# Fitting a minibinder to the aromatic surface of an MmcQ/YjbR protein

Aromatic rings offer a binder broad surfaces to cover, but the polar side chains and backbone between them still need hydrogen-bond partners. That is the problem posed by this site on an MmcQ/YjbR family DNA-binding protein from Myxococcota, approached here with an 89-residue minibinder. All structures and binding effects described are computed, and none has been measured in a laboratory.

Target sequence: MLAKAREVCLAQPEATEQIAWGEPTWRLGGKLFAQFDDHHHGGEHVSIWLPAPEGAQGALIDAEPEHIWRPPYVGHLGWIAVKLDTDPPWPMVEALVAQAHQLIASKQKPKRVTASRPTTRRRRS

Starting binder: MSEKEKEIERLAIEVAKNPTQENAEKLMDEVFKVADTDEEAKELMLLGLKTWYKNPKSGNLFTDVGWGLIMNLQVLGATEEEMLEALKQ

The two are predicted to dock like this:
Amino acid sequence: MLAKAREVCLAQPEATEQIAWGEPTWRLGGKLFAQFDDHHHGGEHVSIWLPAPEGAQGALIDAEPEHIWRPPYVGHLGWIAVKLDTDPPWPMVEALVAQAHQLIASKQKPKRVTASRPTTRRRRS
Amino acid sequence: MSEKEKEIERLAIEVAKNPTQENAEKLMDEVFKVADTDEEAKELMLLGLKTWYKNPKSGNLFTDVGWGLIMNLQVLGATEEEMLEALKQ
Repeated sequence: MLAKAREVCLAQPEATEQIAWGEPTWRLGGKLFAQFDDHHHGGEHVSIWLPAPEGAQGALIDAEPEHIWRPPYVGHLGWIAVKLDTDPPWPMVEALVAQAHQLIASKQKPKRVTASRPTTRRRRS
Repeated sequence: MSEKEKEIERLAIEVAKNPTQENAEKLMDEVFKVADTDEEAKELMLLGLKTWYKNPKSGNLFTDVGWGLIMNLQVLGATEEEMLEALKQ
């Protein structure tokens, strides 16, 4: 499971691997697009945690509820967890990893300083 | 210390006192809400991690909540070295 997850993640453009806190992570420009999770939280599953596009989390879970679930701590940010020990279709895992990588790549565009716009019209809290 | 930082510290202390997924996620949500840049969000979340860890009630870093804070810092692009440096305070 780990070896194949590593292969799929490292096939993404400019992807790097870093072991952080004892677990493999896969990154683009230092930003996490995939986190390996081996039995954390007392669970018996090996999984990969991935960001998903805004609004996509629920549909992905509904489409593959035996393989995809909402992880704690980052699920509220729209992340998904894919169980790797449930024999998921690996083309699906590859597509989700590619989607996660593309999402992180899109966030690496230069960001304008929000203070250069009238802040009295925008709520920030 | 800014008002943003004071609020982050208050929420981090609440996570230490009541270590639930909900309270940890509330701290994380506040960081994303109040930060003006990705770098500021990272700095605020590092402050949250440090404040949480220094509280005697937090337990160790590898509690469920501690791992959740680490995960959010990784989402924000914090390195293991940056996190370890924050914990040394």

At the outset, the binder's helix 2 lies against the target's P72, Y73, H76 and L77. Its helix 4 reaches the target's Q35, W49, V74 and W79, and helps helix 5 and a loop surround the target's W21. Each mutant is built on the current lead, initially the starting binder, and compared with it.

## Helix 2 and the loop that follows

The first change, D36E, lengthens an acidic loop residue that has no steady contact with the target. Predicted binding is improved, and the mutant becomes the current lead. E36 makes no steady contact either, so the contacts leave the gain unexplained.

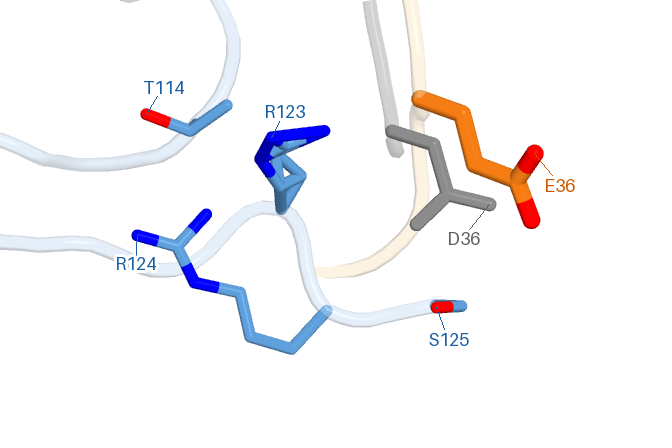
D36E and the target's T114, R123, R124 and S125, with the old side chain gray, the new one orange and target residues blue. Here and below, any dashes link polar atoms that lie close in one sampled model; some don't hold up in repeat predictions, and the text doesn't count them.

Q21E puts a charge on the helix 2 residue that rests against the target's P72 and Y73. Computed binding goes up, and the change is kept. E21 retains that packing and adds a hydrogen bond to the backbone of Y73, while the binder's E25 loses its own. A carboxylate is a strong acceptor and may anchor this loop better than an amide.

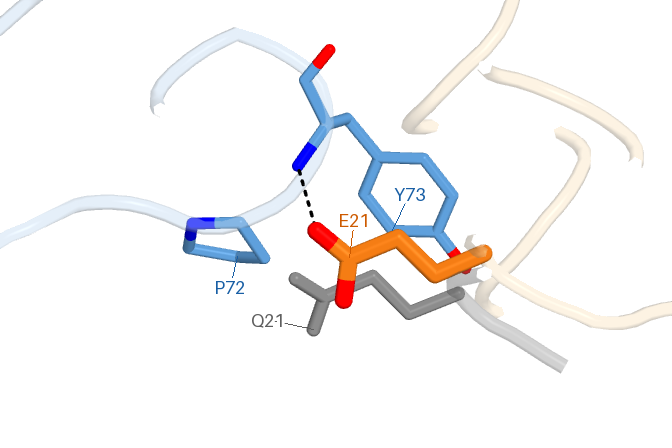
Q21E beside the target's P72 and Y73.

## Around the target's histidines

The next mutant combines W67N and I70L in helix 4. W67 covers the target's W21, H40 and H41, and I70 also touches W21. Predicted binding is sharply reduced. L70 still meets W21, but N67 finds no steady partner, and the binder's D38 loses its salt bridge to the target's K31. Removing the large ring is a plausible cause, though this pair cannot establish it.

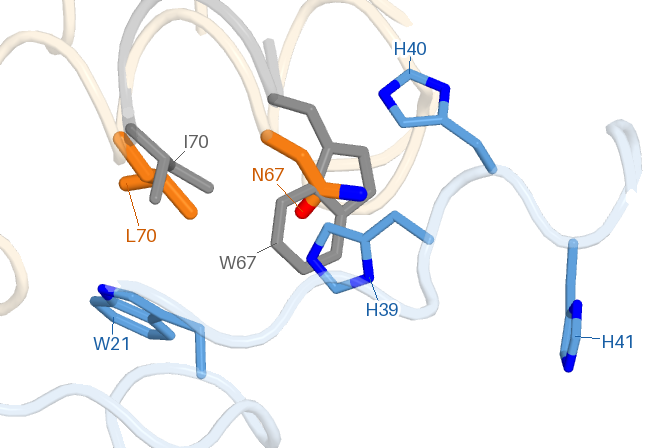
W67N and I70L near the target's W21, H39, H40 and H41.

M28Y and M83T replace two methionines, which contact the target's L77 and W21 respectively. Computed binding hardly moves, so the current lead stays. T83 remains on W21, while Y28 turns to the target's H76. The binder's E21 loses its contacts, perhaps offset by new ones such as a salt bridge from its E25 to the target's R70.

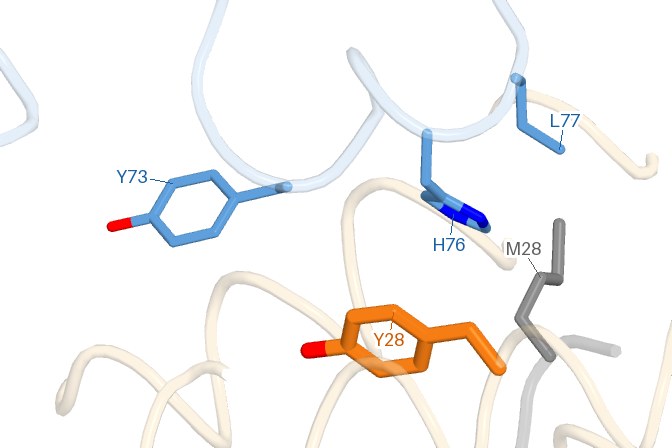
M28Y with the target's Y73, H76 and L77.

E21F with W67L puts hydrophobic replacements in place of the glutamate on the target's P72 and Y73 and the tryptophan on its W21, H40 and H41. The pair is predicted to impair binding and is dropped. Both new residues settle on Y73. The lost backbone hydrogen bond or the lost ring coverage could be responsible.

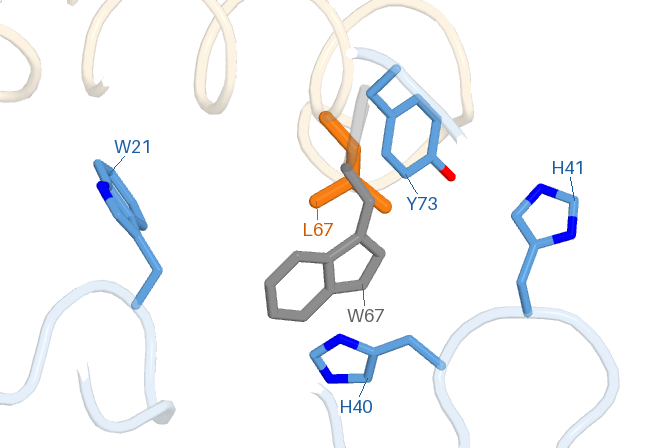
W67L among the target's W21, H40, H41 and Y73.

W67N returns, now with N72Q. Besides removing the same tryptophan, this mutant lengthens an asparagine that only grazes the target's Y73 and V74. Computed binding goes up, and both changes enter the current lead. N67 just brushes the target's H40 and H41, but Q72 lies against Y73 and hydrogen-bonds to its backbone. The longer reach of glutamine probably helps, although neither change is tested alone.

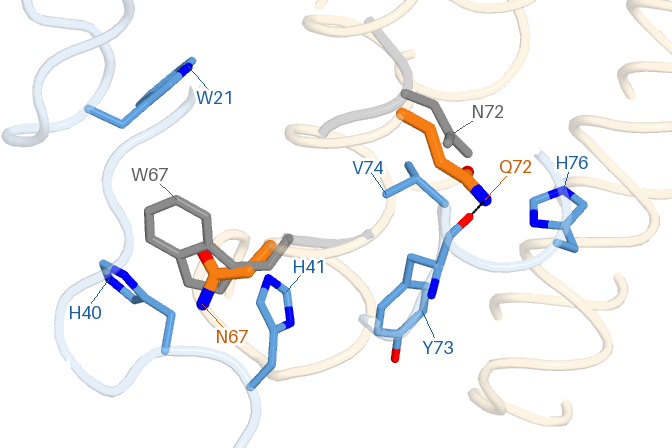
W67N and N72Q with the target's W21, H40, H41, Y73, V74 and H76.

## The target's W21 and its P72–L77 stretch

M28Y is now tried by itself, replacing the methionine on the target's L77. Predicted binding falls steeply. Y28 again moves to the target's H76, and the binder's E21 again loses its hold on P72 and Y73. The bulky ring may displace helix 2. Since the earlier M28Y mutant showed similar shifts at no net cost, the penalty seems to depend on the surrounding sequence.

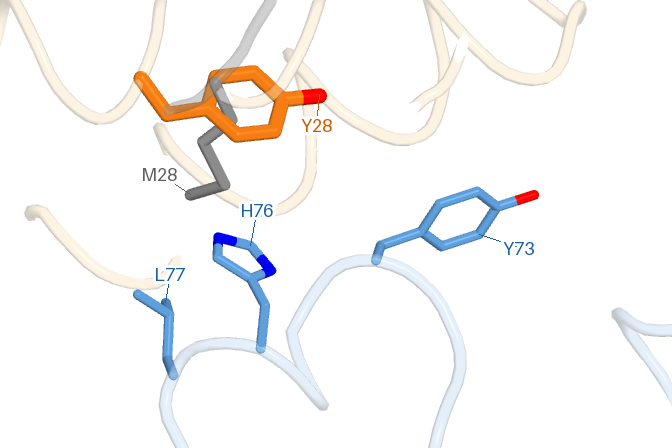
M28Y next to the target's Y73, H76 and L77.

I70L alone moves the branch point of a side chain touching the target's W21. Predicted binding is essentially unchanged, and I70 stays. Leucine makes the same contact, suggesting that the ring accepts either shape.

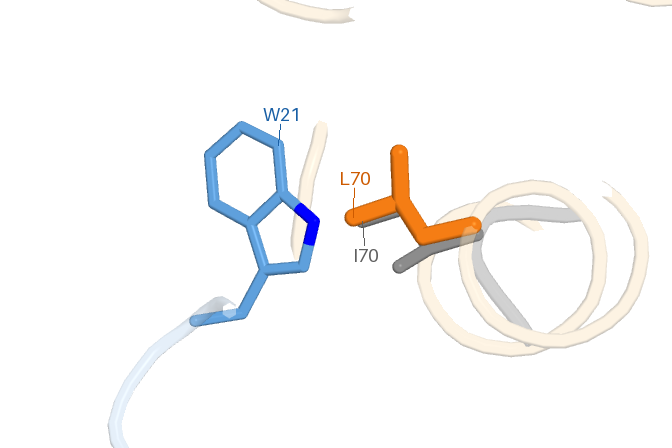
I70L against the target's W21.

M83T alone shortens another neighbor of the target's W21. This leaves computed binding about level and is not adopted. Threonine still reaches the ring, so methionine's length appears unnecessary.

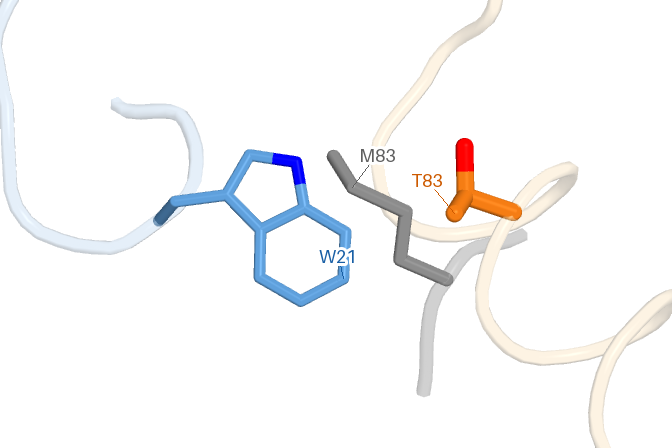
M83T against the target's W21.

E21K reverses the charge of the residue that packs against the target's P72 and Y73 and bonds to the latter's backbone. Computed binding goes down heavily. K21 keeps the packing but not the hydrogen bond, and the binder's D38 and E80 lose polar contacts too. Lysine's amine cannot accept a hydrogen bond, which fits a preference for glutamate here.

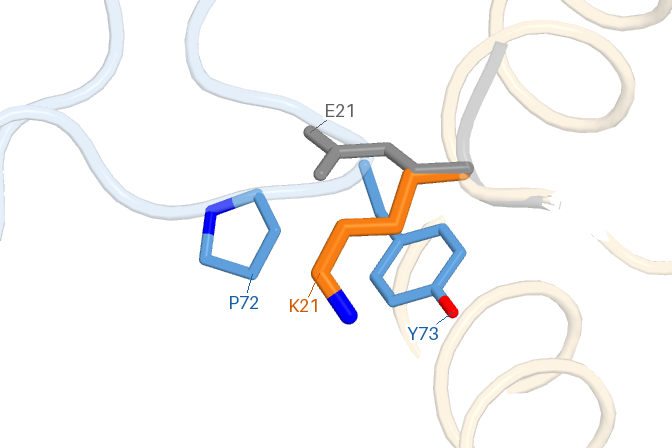
E21K beside the target's P72 and Y73.

F32V trims the binder's phenylalanine on the target's L77. Predicted binding is about the same, and the current lead stands. V32 has no steady contact, implying that the ring contributes little.

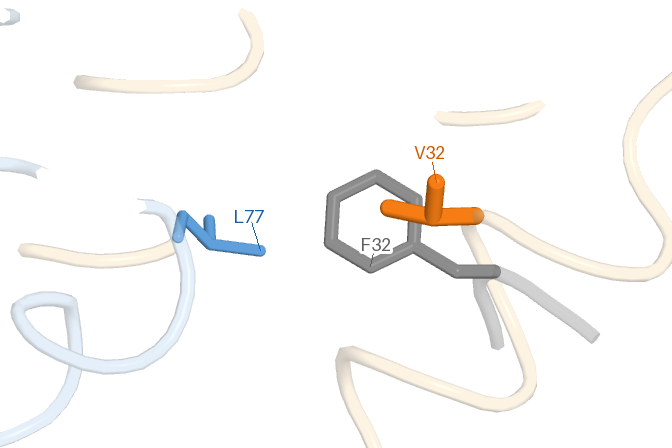
F32V near the target's L77.

F32Q offers a polar replacement for that same contact with the target's L77. Once more, computed binding holds steady and F32 is retained. Q32 only skims L77, supporting the view that this position is permissive.

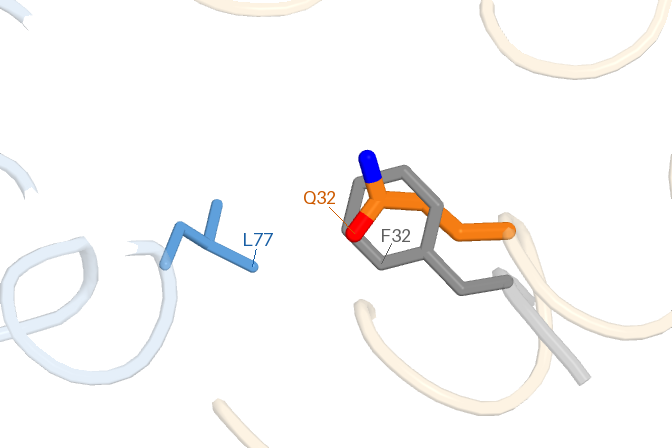
F32Q near the target's L77.

## Helix 4 and its surroundings

M71F alters the methionine nestled among the target's Q35, W49, V74 and W79. The change is predicted to impair binding. F71 keeps all these partners and adds the target's L32, so extra contact does not guarantee a better fit. A flexible methionine may follow the pocket's shape more easily than a rigid ring.

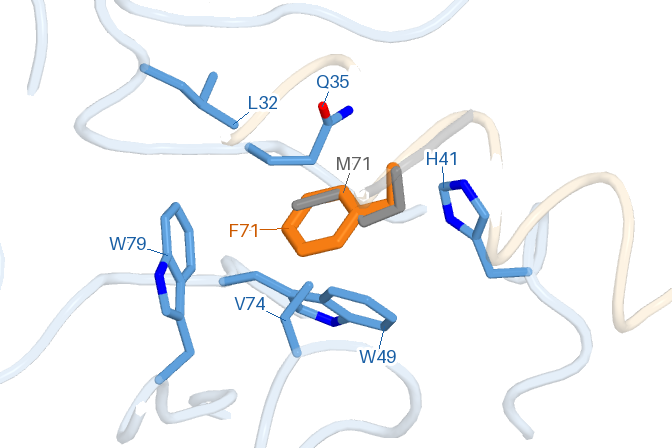
M71F among the target's L32, Q35, H41, W49, V74 and W79.

V65Y and L84Y introduce two tyrosines, one for a valine at the fringe of the target's Y73 and one for a leucine on its W21. Predicted binding is greatly reduced. Each tyrosine keeps roughly the old contact, but the binder's D64 loses its packing and side-chain hydrogen bond with Y73, and E21 loses its backbone anchor. Crowding near Y73 is one possible reason.

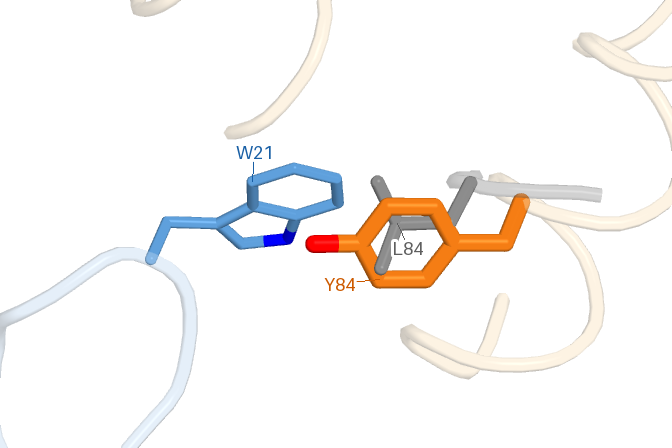
L84Y against the target's W21.

M28Y is next paired with I70L, changing residues that touch the target's L77 and W21 respectively. Computed binding goes far down. L70 stays on W21, while Y28 shifts to the target's H76 and the binder's E21 disengages. The separate mutants point to M28Y as the cause.

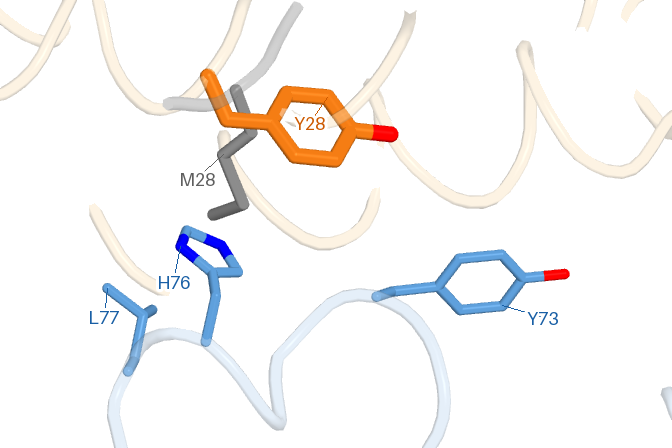
M28Y alongside the target's Y73, H76 and L77.

V65Y alone enlarges the valine that lightly touches the target's Y73. Predicted binding drops sharply, so this change is damaging even without L84Y. Y65 gains no real contact, and the binder's D64 again gives up its packing and side-chain bond to Y73, bonding through its backbone instead. The added bulk seems to disturb its neighbor.

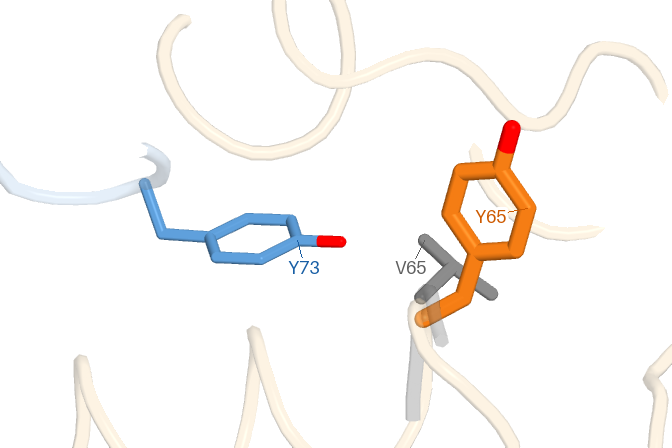
V65Y near the target's Y73.

Q74Y replaces the binder's glutamine that hydrogen-bonds to the target's Q35. It is predicted to impair binding severely. Y74 packs against the target's A20 and W21 and hydrogen-bonds to W21, but the Q35 bond disappears, as does the bond from the binder's E80 to the W21 backbone. The new contacts apparently cannot repay those losses.

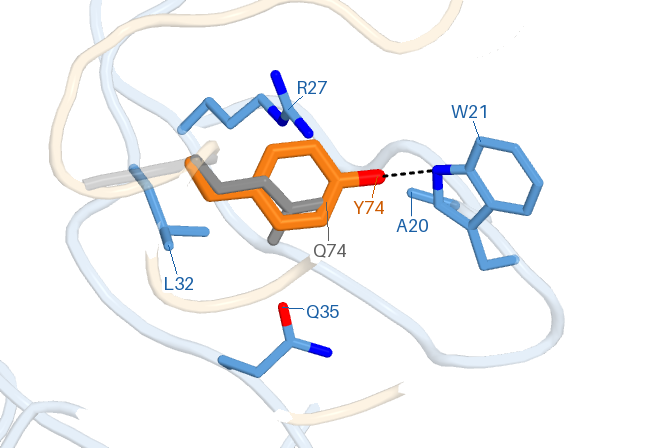
Q74Y with the target's A20, W21, R27, L32 and Q35, the old binder laid onto the new pose.

A78N adds an amide at a loop position that only brushes the target's R27. Predicted binding is unchanged, and A78 stays. N78 remains just as marginal, probably too far out to form a useful bond.

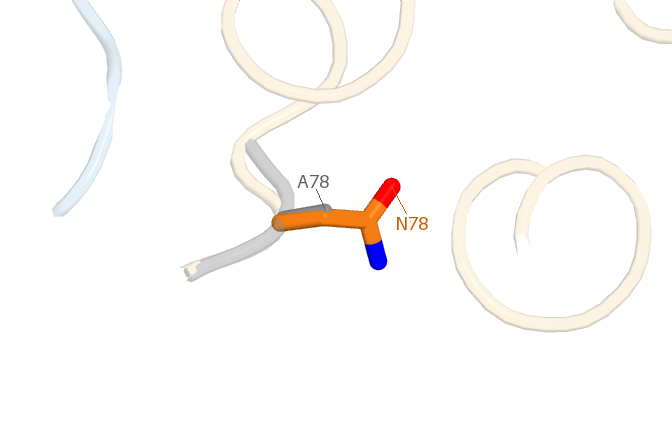
A78N, with no target residue close enough to be drawn.

## The complex as a whole

The best design carries Q21E, D36E, W67N and N72Q. Its predicted binding is greatly improved over the start, and its interface is modelled with confidence.

Final binder: MSEKEKEIERLAIEVAKNPTEENAEKLMDEVFKVAETDEEAKELMLLGLKTWYKNPKSGNLFTDVGNGLIMQLQVLGATEEEMLEALKQ

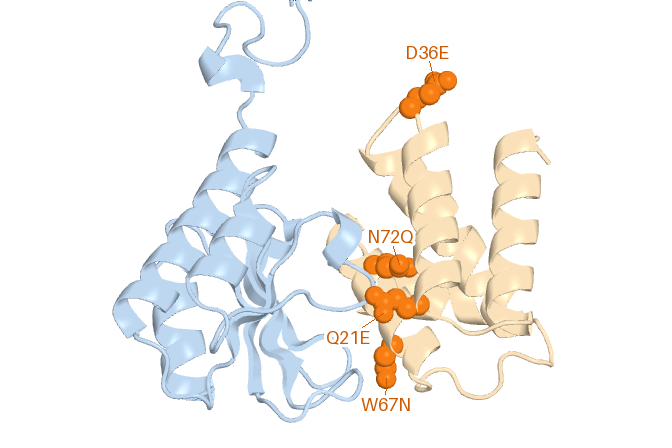
The final complex, with the target pale blue, the binder pale orange and side chains that differ from the start as orange spheres.

## What this target wants

The predictions favor polar side chains that both pack against the target's Y73 and hydrogen-bond to it: glutamate at binder position 21, aspartate at 64 and glutamine at 72, the last favored together with N67. They also favor a flexible methionine at binder position 71, in the pocket by the target's W49 and W79, and glutamine at 74 to pair with the target's Q35. E36 is preferred for reasons the contacts do not reveal.

The target's W21 is covered by the binder's L61, F62, I70, M83 and L84, with E80 bonding to its backbone. Binder positions 70 and 83 tolerate the modest changes tried, as do 32 and 78 elsewhere.

The predictions argue against lysine at binder position 21, phenylalanine at 71, and tyrosine at 65, 74 or, in this lead, 28. On this aromatic surface, extra rings repeatedly disturb existing hydrogen bonds, and the models favor keeping those bonds intact.